Mutating a minibinder against a Leptothrix cholodnii outer membrane protein

The target was an outer membrane protein from Leptothrix cholodnii.

Target sequence: MGLVALAGCAATGPAPPALFEPRALSLAELDAELRRELKGTPVQISATAASSESPALLIGVPQPHGFELGSAAVKPALAAVLDRLVAALKGNPRWLVQVSAPFDPRSGSFQGQDRASAVRDYLVVRGVAAPRFEPPRGNAGSATEITVIDRPVRP

Starting binder sequence: HSRRERERREEEELEEELEFLMALAANNARYGGRRGSRYFLRRILYYIDYILLRLRRYRRRRRQ

Here is the predicted structure of the unmutated complex.
Amino acid sequence: MGLVALAGCAATGPAPPALFEPRALSLAELDAELRRELKGTPVQISATAASSESPALLIGVPQPHGFELGSAAVKPALAAVLDRLVAALKGNPRWLVQVSAPFDPRSGSFQGQDRASAVRDYLVVRGVAAPRFEPPRGNAGSATEITVIDRPVRP
Amino acid sequence: HSRRERERREEEELEEELEFLMALAANNARYGGRRGSRYFLRRILYYIDYILLRLRRYRRRRRQ
């Protein structure tokens, strides 16, 4: 079935629209909600002060759940986490997003930047405005990291 | 030997992915809010069915 390659999910259309409403919340509230919703998964959540002025929340999804070996295609578990983040990001448009993803240690064909770009693109397609993202980056670790920063700062 | 190790690792990764998705489904039923969580849950269950289908192929080959 070629369907798997494209759709992965033919029901991609109405990502929970009316019933999964974006809403304004603080990073502390998002932190608490994610800890409940992701309980029992290996997802790592930490609140870090990316700067002394701005709170930040880091969501780390360990590599076996992010990408197949040699691939930048987002696996279902990571996709589910991203789907949950979309609502929060849309409800809080001032939040900035940084994405990093691990290099492929065996292939070398895919850099972590390609993987991080795929994550950013996943979110952009679902309604998170592209200017909210820092340039996607690779990392030498073992987790895809999505950092949400509550910083409406300007120059 | 590396081919068999790779296939075993692939099956293990599918099982880990399944556990992840099962936890998300259980949490969604418990904490996910009344309305939006139905669509999210349906997508999770779709992925679970897909993973189960892939695991059956590995297990069927092992019986050979």
């Amino acid at each position: 079935m070629g369907l798997v390659a494209l759709a992965g999910c033919a029901a991609t259309g109405p990502a929970p629209p009316a019933l999964f409403e974006p809403r304004a919340l603080s990073l502390a509230e998002l932190d608490a909600e994610l800890r409940r919703e992701l309980k029992g998964t290996p997802v790592q959540i930490s609140a870090t002060a990316a700067s002394s002025e701005s709170p930040a929340l880091l969501i780390g999804v360990p590599q076996p759940h992010g990408f197949e070996l040699g691939s930048a295609a987002v696996k279902p578990a990571l996709a589910a986490v991203l789907d949950r983040l979309v609502a929060a990001l849309k409800g809080n448009p001032r939040w900035l997003v940084q994405v990093s993803a691990p290099f492929d240690p065996r292939s070398g064909s895919f850099q972590g930047q390609d993987r991080a770009s795929a994550v950013r693109d996943y979110l952009v397609v679902r309604g998170v405005a592209a200017p909210r993202f820092e340039p996607p980056r690779g990392n030498a670790g073992s987790a895809t990291e999505i950092t949400v920063i509550d910083r409406p700062v300007r120059p | 030997h590396s081919r068999r190790e790779r296939e075993r690792r692939e099956e293990e990764e599918l099982e880990e992915e399944l556990e992840f998705l099962m936890a998300l489904a259980a949490n969604n039923a418990r904490y996910g809010g009344r309305r939006g969580s139905r669509y999210f849950l349906r997508r999770i269950l779709y992925y679970i069915d897909y993973i189960l289908l892939r695991l059956r192929r590995y297990r069927r080959r092992r019986r050979q």

All structures and binding effects described here were predicted by computation, and none was measured in an experiment.

Step 1 made Glu16→Leu and Leu24→Tyr in the binder. Glu16 had only grazed the target's Pro64 and His65, while Leu24 had rested on target Thr41. The pair was predicted to favor complex formation and became the working design. Leu16 stayed peripheral, but Tyr24 reached the target's Glu37, Leu38, Ala80 and Val81, and binder Glu13 gained a salt bridge to target Lys75. Either the ring's broader coverage or the removal of a negative charge may have helped.

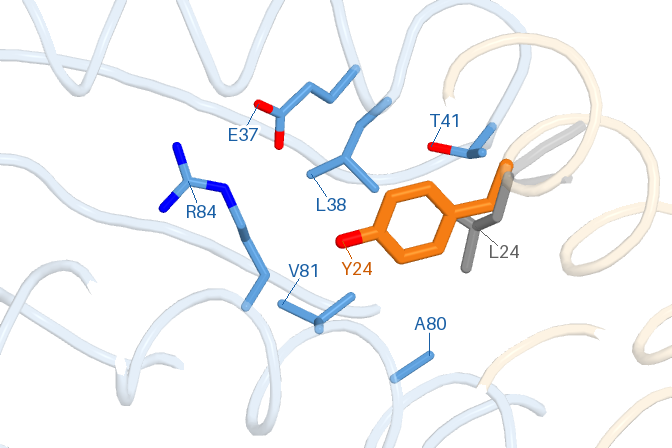
Leu24→Tyr, with the old side chain gray, the new one orange, and target residues including Glu37, Leu38, Thr41 and Val81 blue. Dashes in these pictures mark polar contacts in a single prediction; the discussion ignores those that don't recur across predictions.

Step 2 combined Glu13→Gly, Leu16→His, Gly36→Ser and Arg43→Gln. Glu13 and Arg43 had formed salt bridges with the target's Lys75 and Asp83, respectively; the others had made only marginal contact. If these mutations were introduced, the prediction ran, binding would weaken. Gly13 and Gln43 found no lasting partners and the binder shifted, plausibly because neutral residues could not replace the charge pairs.

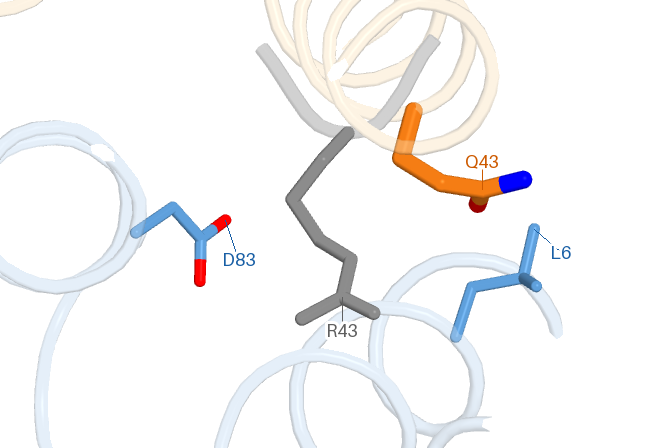
Arg43→Gln, with target Leu6 and Asp83.

Step 3 tried Leu16→Ile, Glu17→Val, Phe40→Arg and Arg43→Glu. Beside the peripheral Leu16, Glu17 had hydrogen-bonded to the target's His65 and Ala77 backbone. Phe40 had lain against target Asp83 and Arg84, and Arg43 had paired with that aspartate. The set was flagged for a large predicted affinity loss. Arg40 took over the bridge to target Asp83, but this apparently could not offset valine's lack of side-chain hydrogen bonds and the reversed charge at position 43.

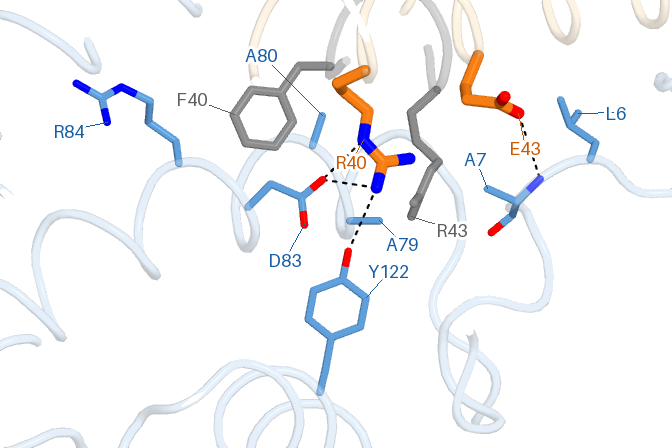
Phe40→Arg and Arg43→Glu, with target Ala80, Asp83, Arg84 and Tyr122.

Step 4 made Phe20→Met, Arg35→Ile and Arg43→Tyr. Phe20 had nestled among the target's Thr41, Pro42, Val43, His65, Ala77 and Val81. Arg35 had touched target Arg23, and Arg43 had bridged to target Asp83. Once mutated, the binder was expected to bind far more loosely. It could not be placed reliably on the target, so no new contacts could be read. Losing the ring and the salt bridge together was a plausible cause.

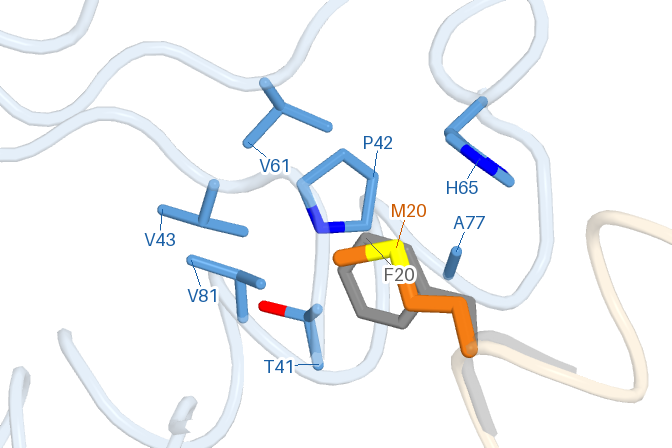
Phe20→Met, overlaid on the working design's pose, with target Thr41, Pro42, Val43 and His65.

Step 5 tried Phe20→Leu, Phe40→Val and Tyr47→Arg. Phe20 had filled its largely nonpolar pocket, Phe40 had met target Asp83 and Arg84, and Tyr47 had covered the target's Pro76, Ala79 and Ala80 while hydrogen-bonding to its Asp83. When these mutations entered the working design, predicted binding declined sharply. No dependable bound arrangement emerged, perhaps because the aromatic rings had supplied much of the buried surface.

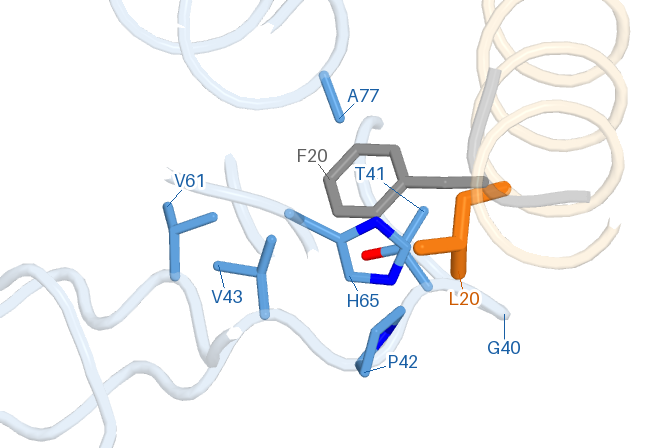
Phe20→Leu, overlaid on the working design's pose, with target Thr41, Val43, His65 and Ala77.

Step 6 paired Glu17→Asp with Leu21→Phe. Glu17 had engaged the target's His65, Lys75 and Ala77, and Leu21 had leaned on target Pro76. Carrying both, the binder was predicted to bind worse than the working design. Asp17 kept the bond to target His65 and paired with target Lys75, but lost the backbone hydrogen bond. Phe21 met target Pro76 and Ala77, while binder Phe20 and Tyr24 left target Val81. A shorter acid beside a bulkier neighbor may have disturbed the seating of the first helix.

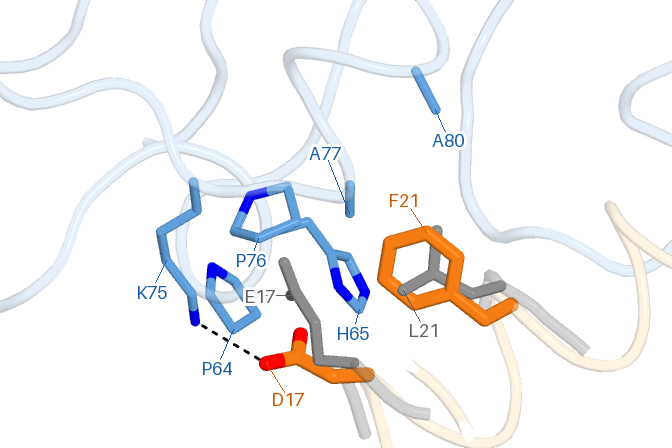
Glu17→Asp and Leu21→Phe, with target His65, Lys75, Pro76 and Ala77.

Step 7 made Phe20→Leu and Tyr31→Phe. Phe20 had occupied its pocket, and Tyr31 had lain along target Arg36. The pair was computed to strongly disfavor complex formation. Phe31 preserved that arginine contact, whereas Leu20 no longer reached the target's Val43 and Val81. This suggested that leucine underfilled the pocket, although the lost tyrosine hydroxyl could also have mattered.

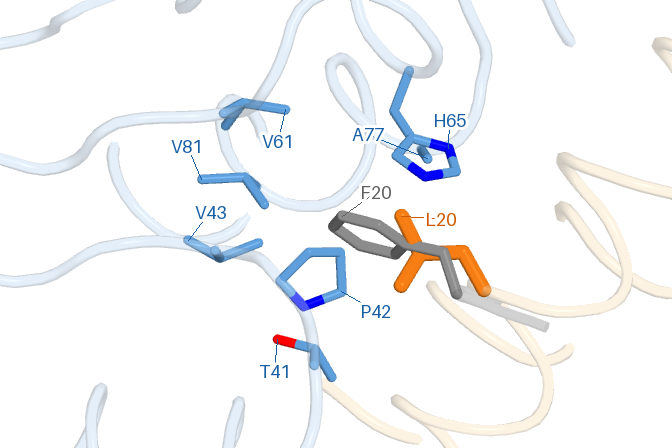
Phe20→Leu, with target Pro42, Val43, His65 and Val81.

Step 8 combined Glu17→Gly, Phe20→Pro and Leu21→Lys. Together, the original residues had covered the target's surface around His65, Pro76 and Ala77. If these changes were made, binding was expected to weaken greatly. The binder's position became uncertain. Besides removing interface side chains, glycine and proline probably destabilized the helix, since one is very flexible and the other lacks a backbone hydrogen-bond donor.

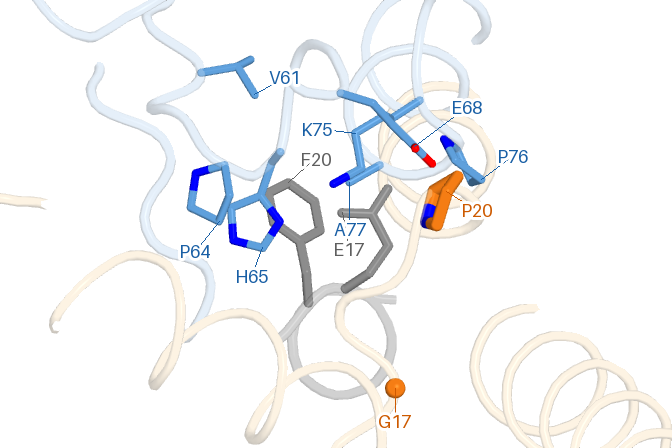
Phe20→Pro and Glu17→Gly, overlaid on the working design's pose, with target His65, Pro76 and Ala77.

Step 9 tried Glu13→Asp, Glu17→Phe and Leu21→Ala. Glu13 had paired with target Lys75, Glu17 had bonded to target His65 and Ala77, and Leu21 had touched target Pro76. The prediction flagged a large affinity loss. There was no trustworthy complex to inspect, but phenylalanine could not have supplied glutamate's hydrogen bonds, and alanine offered little packing surface.

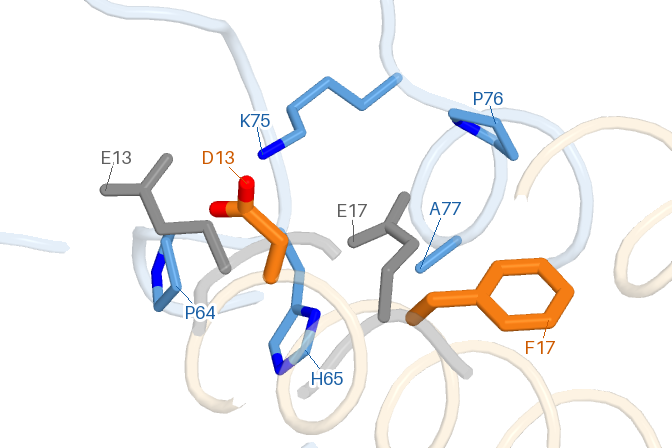
Glu17→Phe and Glu13→Asp, overlaid on the working design's pose, with target His65, Lys75 and Ala77.

Step 10 made Glu17→Leu, Arg34→Lys, Arg43→Ile and Tyr47→Phe. Glu17 had bonded to target His65 and Ala77, Arg43 and Tyr47 had both engaged target Asp83, and Arg34, in the binder's loop, had brushed target Leu19. Once altered, the binder was modelled as binding much more loosely, with no clear placement. Stripping polar partners from both helices probably cost more than nonpolar replacements could repay.

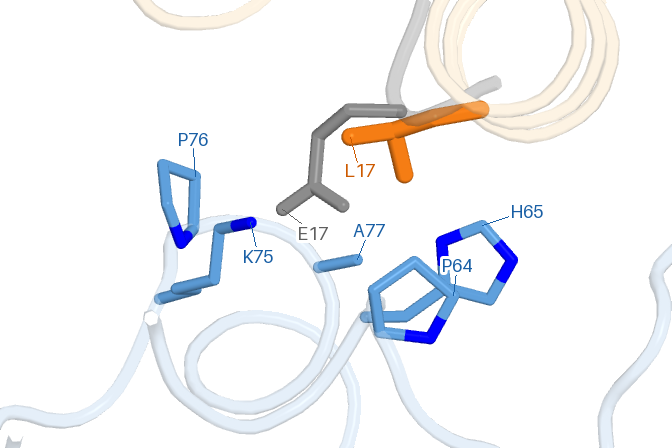
Glu17→Leu, with target His65, Lys75 and Ala77.

Step 11 combined Ala23→Ile, Tyr24→Leu and Asn28→Val. Ala23 had skimmed the target's Lys39, Gly40 and Thr41, Tyr24 had spanned target Glu37, Leu38, Ala80 and Val81, and Asn28 had lacked a consistent partner. When these mutations were introduced, predicted binding improved, and the variant became the working design. Ile23 settled against target Gly40 and Thr41, and Leu24 and Val28 against target Glu37. Packing spread along the helix may have outweighed the lost ring contacts, so the tyrosine from step 1 appeared dispensable in this setting.

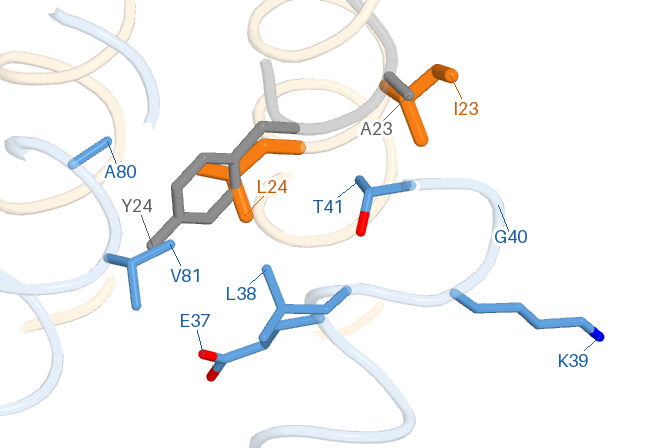
Tyr24→Leu and Ala23→Ile, with target Glu37, Gly40, Thr41 and Val81.

Step 12 paired Phe40→Asp with Arg43→His. Phe40 had contacted the target's own Phe20, Ala80 and Arg84, and Arg43 had bridged to target Asp83. Carrying both, the binder was predicted to bind far worse than the working design. Asp40 held no stable contact, His43 scarcely reached the target aspartate, and the binder moved. The second helix had probably lost both nonpolar and electrostatic anchoring.

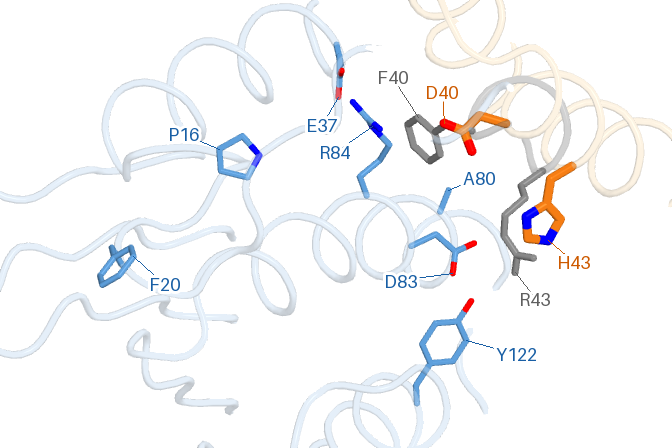
Arg43→His and Phe40→Asp, with target Phe20, Ala80, Asp83 and Arg84.

Step 13 tried Met22→Leu, Gly36→Glu, Asp49→Phe and Ile51→Val. Of the old residues, only Ile51 had consistently touched the target, at Pro76. The set was predicted to favor complex formation and became the working design. Glu36 formed a salt bridge with target Arg23, Val51 kept the proline contact, and Leu22 and Phe49 stayed off the interface. The new charge pair, or a steadier helix without glycine, could have explained the gain, but no mutation was tested alone.

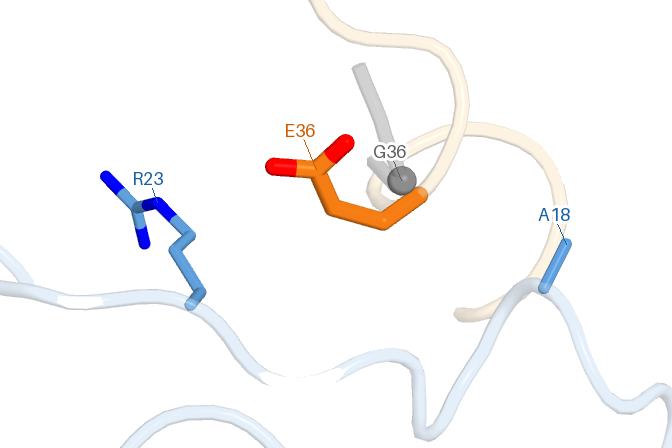
Gly36→Glu, with target Ala18 and Arg23.

Step 14 made Tyr39→Glu, Phe40→Leu and Tyr50→Glu. Tyr39 had rested on target Ala18 and Leu19, and Phe40 on target Leu19, Ala80 and Arg84. Tyr50 had touched the target's Pro76 and bonded to its Gly8 backbone. If these changes were made, binding was expected to stay about the same, so the working design was retained. Both glutamates disengaged, while Leu40 lay against target Asp83 and Arg84. These tyrosines seemed to contribute little, and leucine seemed an adequate substitute here.

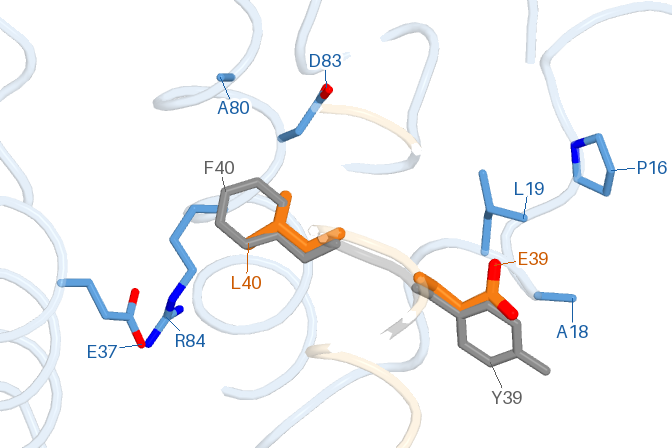
Phe40→Leu and Tyr39→Glu, with target Ala18, Leu19, Asp83 and Arg84.

Step 15 combined Tyr31→Asp, Phe40→Pro and Arg54→Lys. Tyr31 had lain along target Arg36, Phe40 had covered target Leu19, Ala80 and Arg84, and Arg54 had paired with target Glu68. The set was flagged for a predicted affinity loss. Asp31 gained a salt bridge to target Arg36, but Pro40 and Lys54 made only faint contact and the binder shifted. Proline may have distorted the second helix, compounding the lost charge pair at position 54.

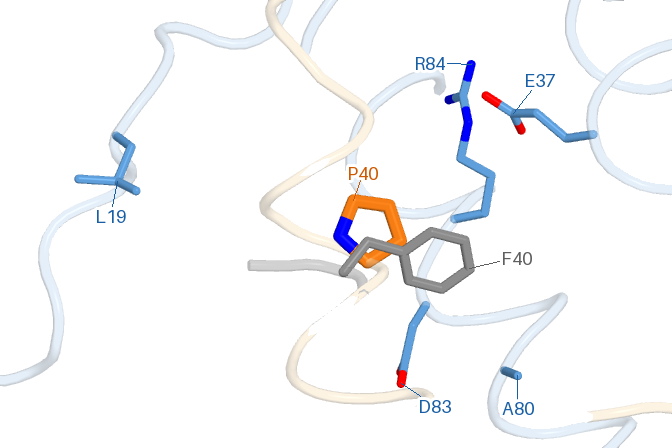
Phe40→Pro, with target Leu19, Ala80 and Arg84.

Step 16 tried Glu13→Thr, Leu16→Glu and Arg35→Gly. Glu13 and Arg35 had bridged to the target's Lys75 and Glu21, respectively, while Leu16 had grazed target Pro64 and His65. Once mutated, the binder was predicted to bind more loosely. Thr13 and Glu16 made only glancing contact, and Gly35 none that lasted. The missing salt bridges offered the simplest explanation.

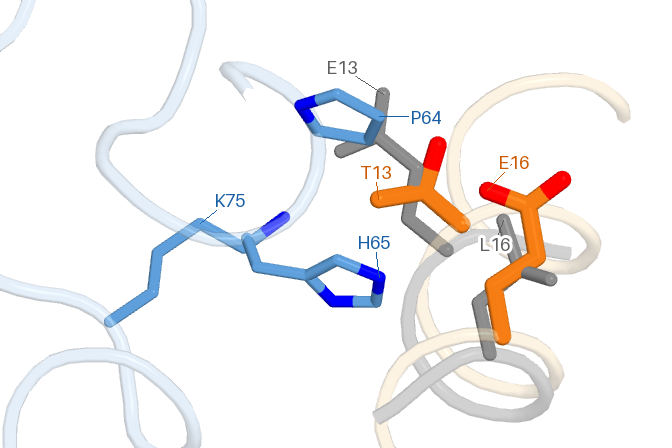
Glu13→Thr and Leu16→Glu, with target Pro64, His65 and Lys75.

Step 17 paired Ile23→Leu with Tyr46→Arg. Ile23 had sat against target Gly40 and Thr41, and Tyr46 had lacked a regular partner. When these mutations were introduced, predicted binding held steady, and they were not kept. Leu23 reproduced the isoleucine's contacts and Arg46 remained unengaged, which probably explained the unchanged outcome.

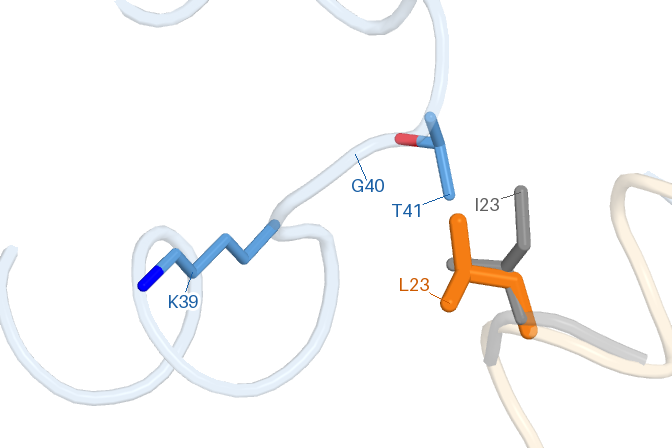
Ile23→Leu, with target Lys39, Gly40 and Thr41.

The best design overall came from step 13 and was predicted to bind far better than the starting binder, with a confidently modelled interface. It carried Glu16→Leu, Met22→Leu, Ala23→Ile, Asn28→Val, Gly36→Glu, Asp49→Phe and Ile51→Val, with position 24 back at leucine.

Final binder sequence: HSRRERERREEEELELELEFLLILAANVARYGGRRESRYFLRRILYYIFYVLLRLRRYRRRRRQ

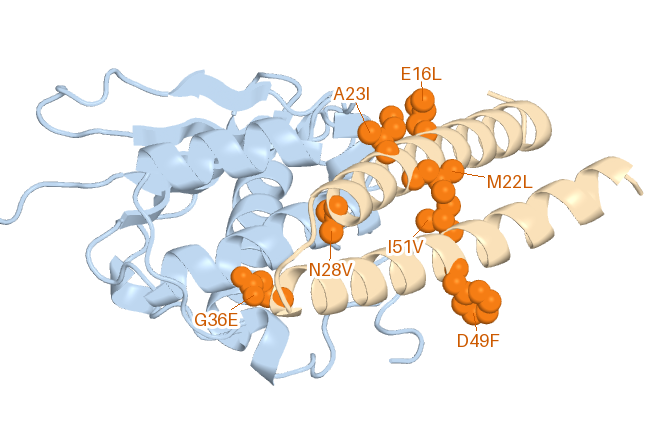
The final complex, with the target pale blue, the binder pale orange, and side chains that differ from the start as orange spheres.

Because mutations always came in groups, the preferences at individual positions remained inferences. On the binder's first helix, the predictions favored Phe20 in the pocket around target Val43 and Val81, Glu17 reaching the target's His65 and Ala77 backbone, Leu21 on target Pro76, and Glu13 opposite target Lys75. They also favored nonpolar packing along target residues 37 to 41, with isoleucine or leucine at binder position 23, leucine at 24 and valine at 28.

On the second helix, the predictions favored Arg43 and Tyr47 facing target Asp83, and a sizeable nonpolar residue, phenylalanine or leucine, at position 40. The best design also matched binder Arg35, Glu36 and Arg54 to target Glu21, Arg23 and Glu68, respectively, while binder positions 39, 46 and 50 appeared tolerant. The predictions disfavored variants that lost the ring at binder position 20, shortened or removed the acid at 17, gave up the arginine at 43, put a charge at 40, or placed proline in either helix.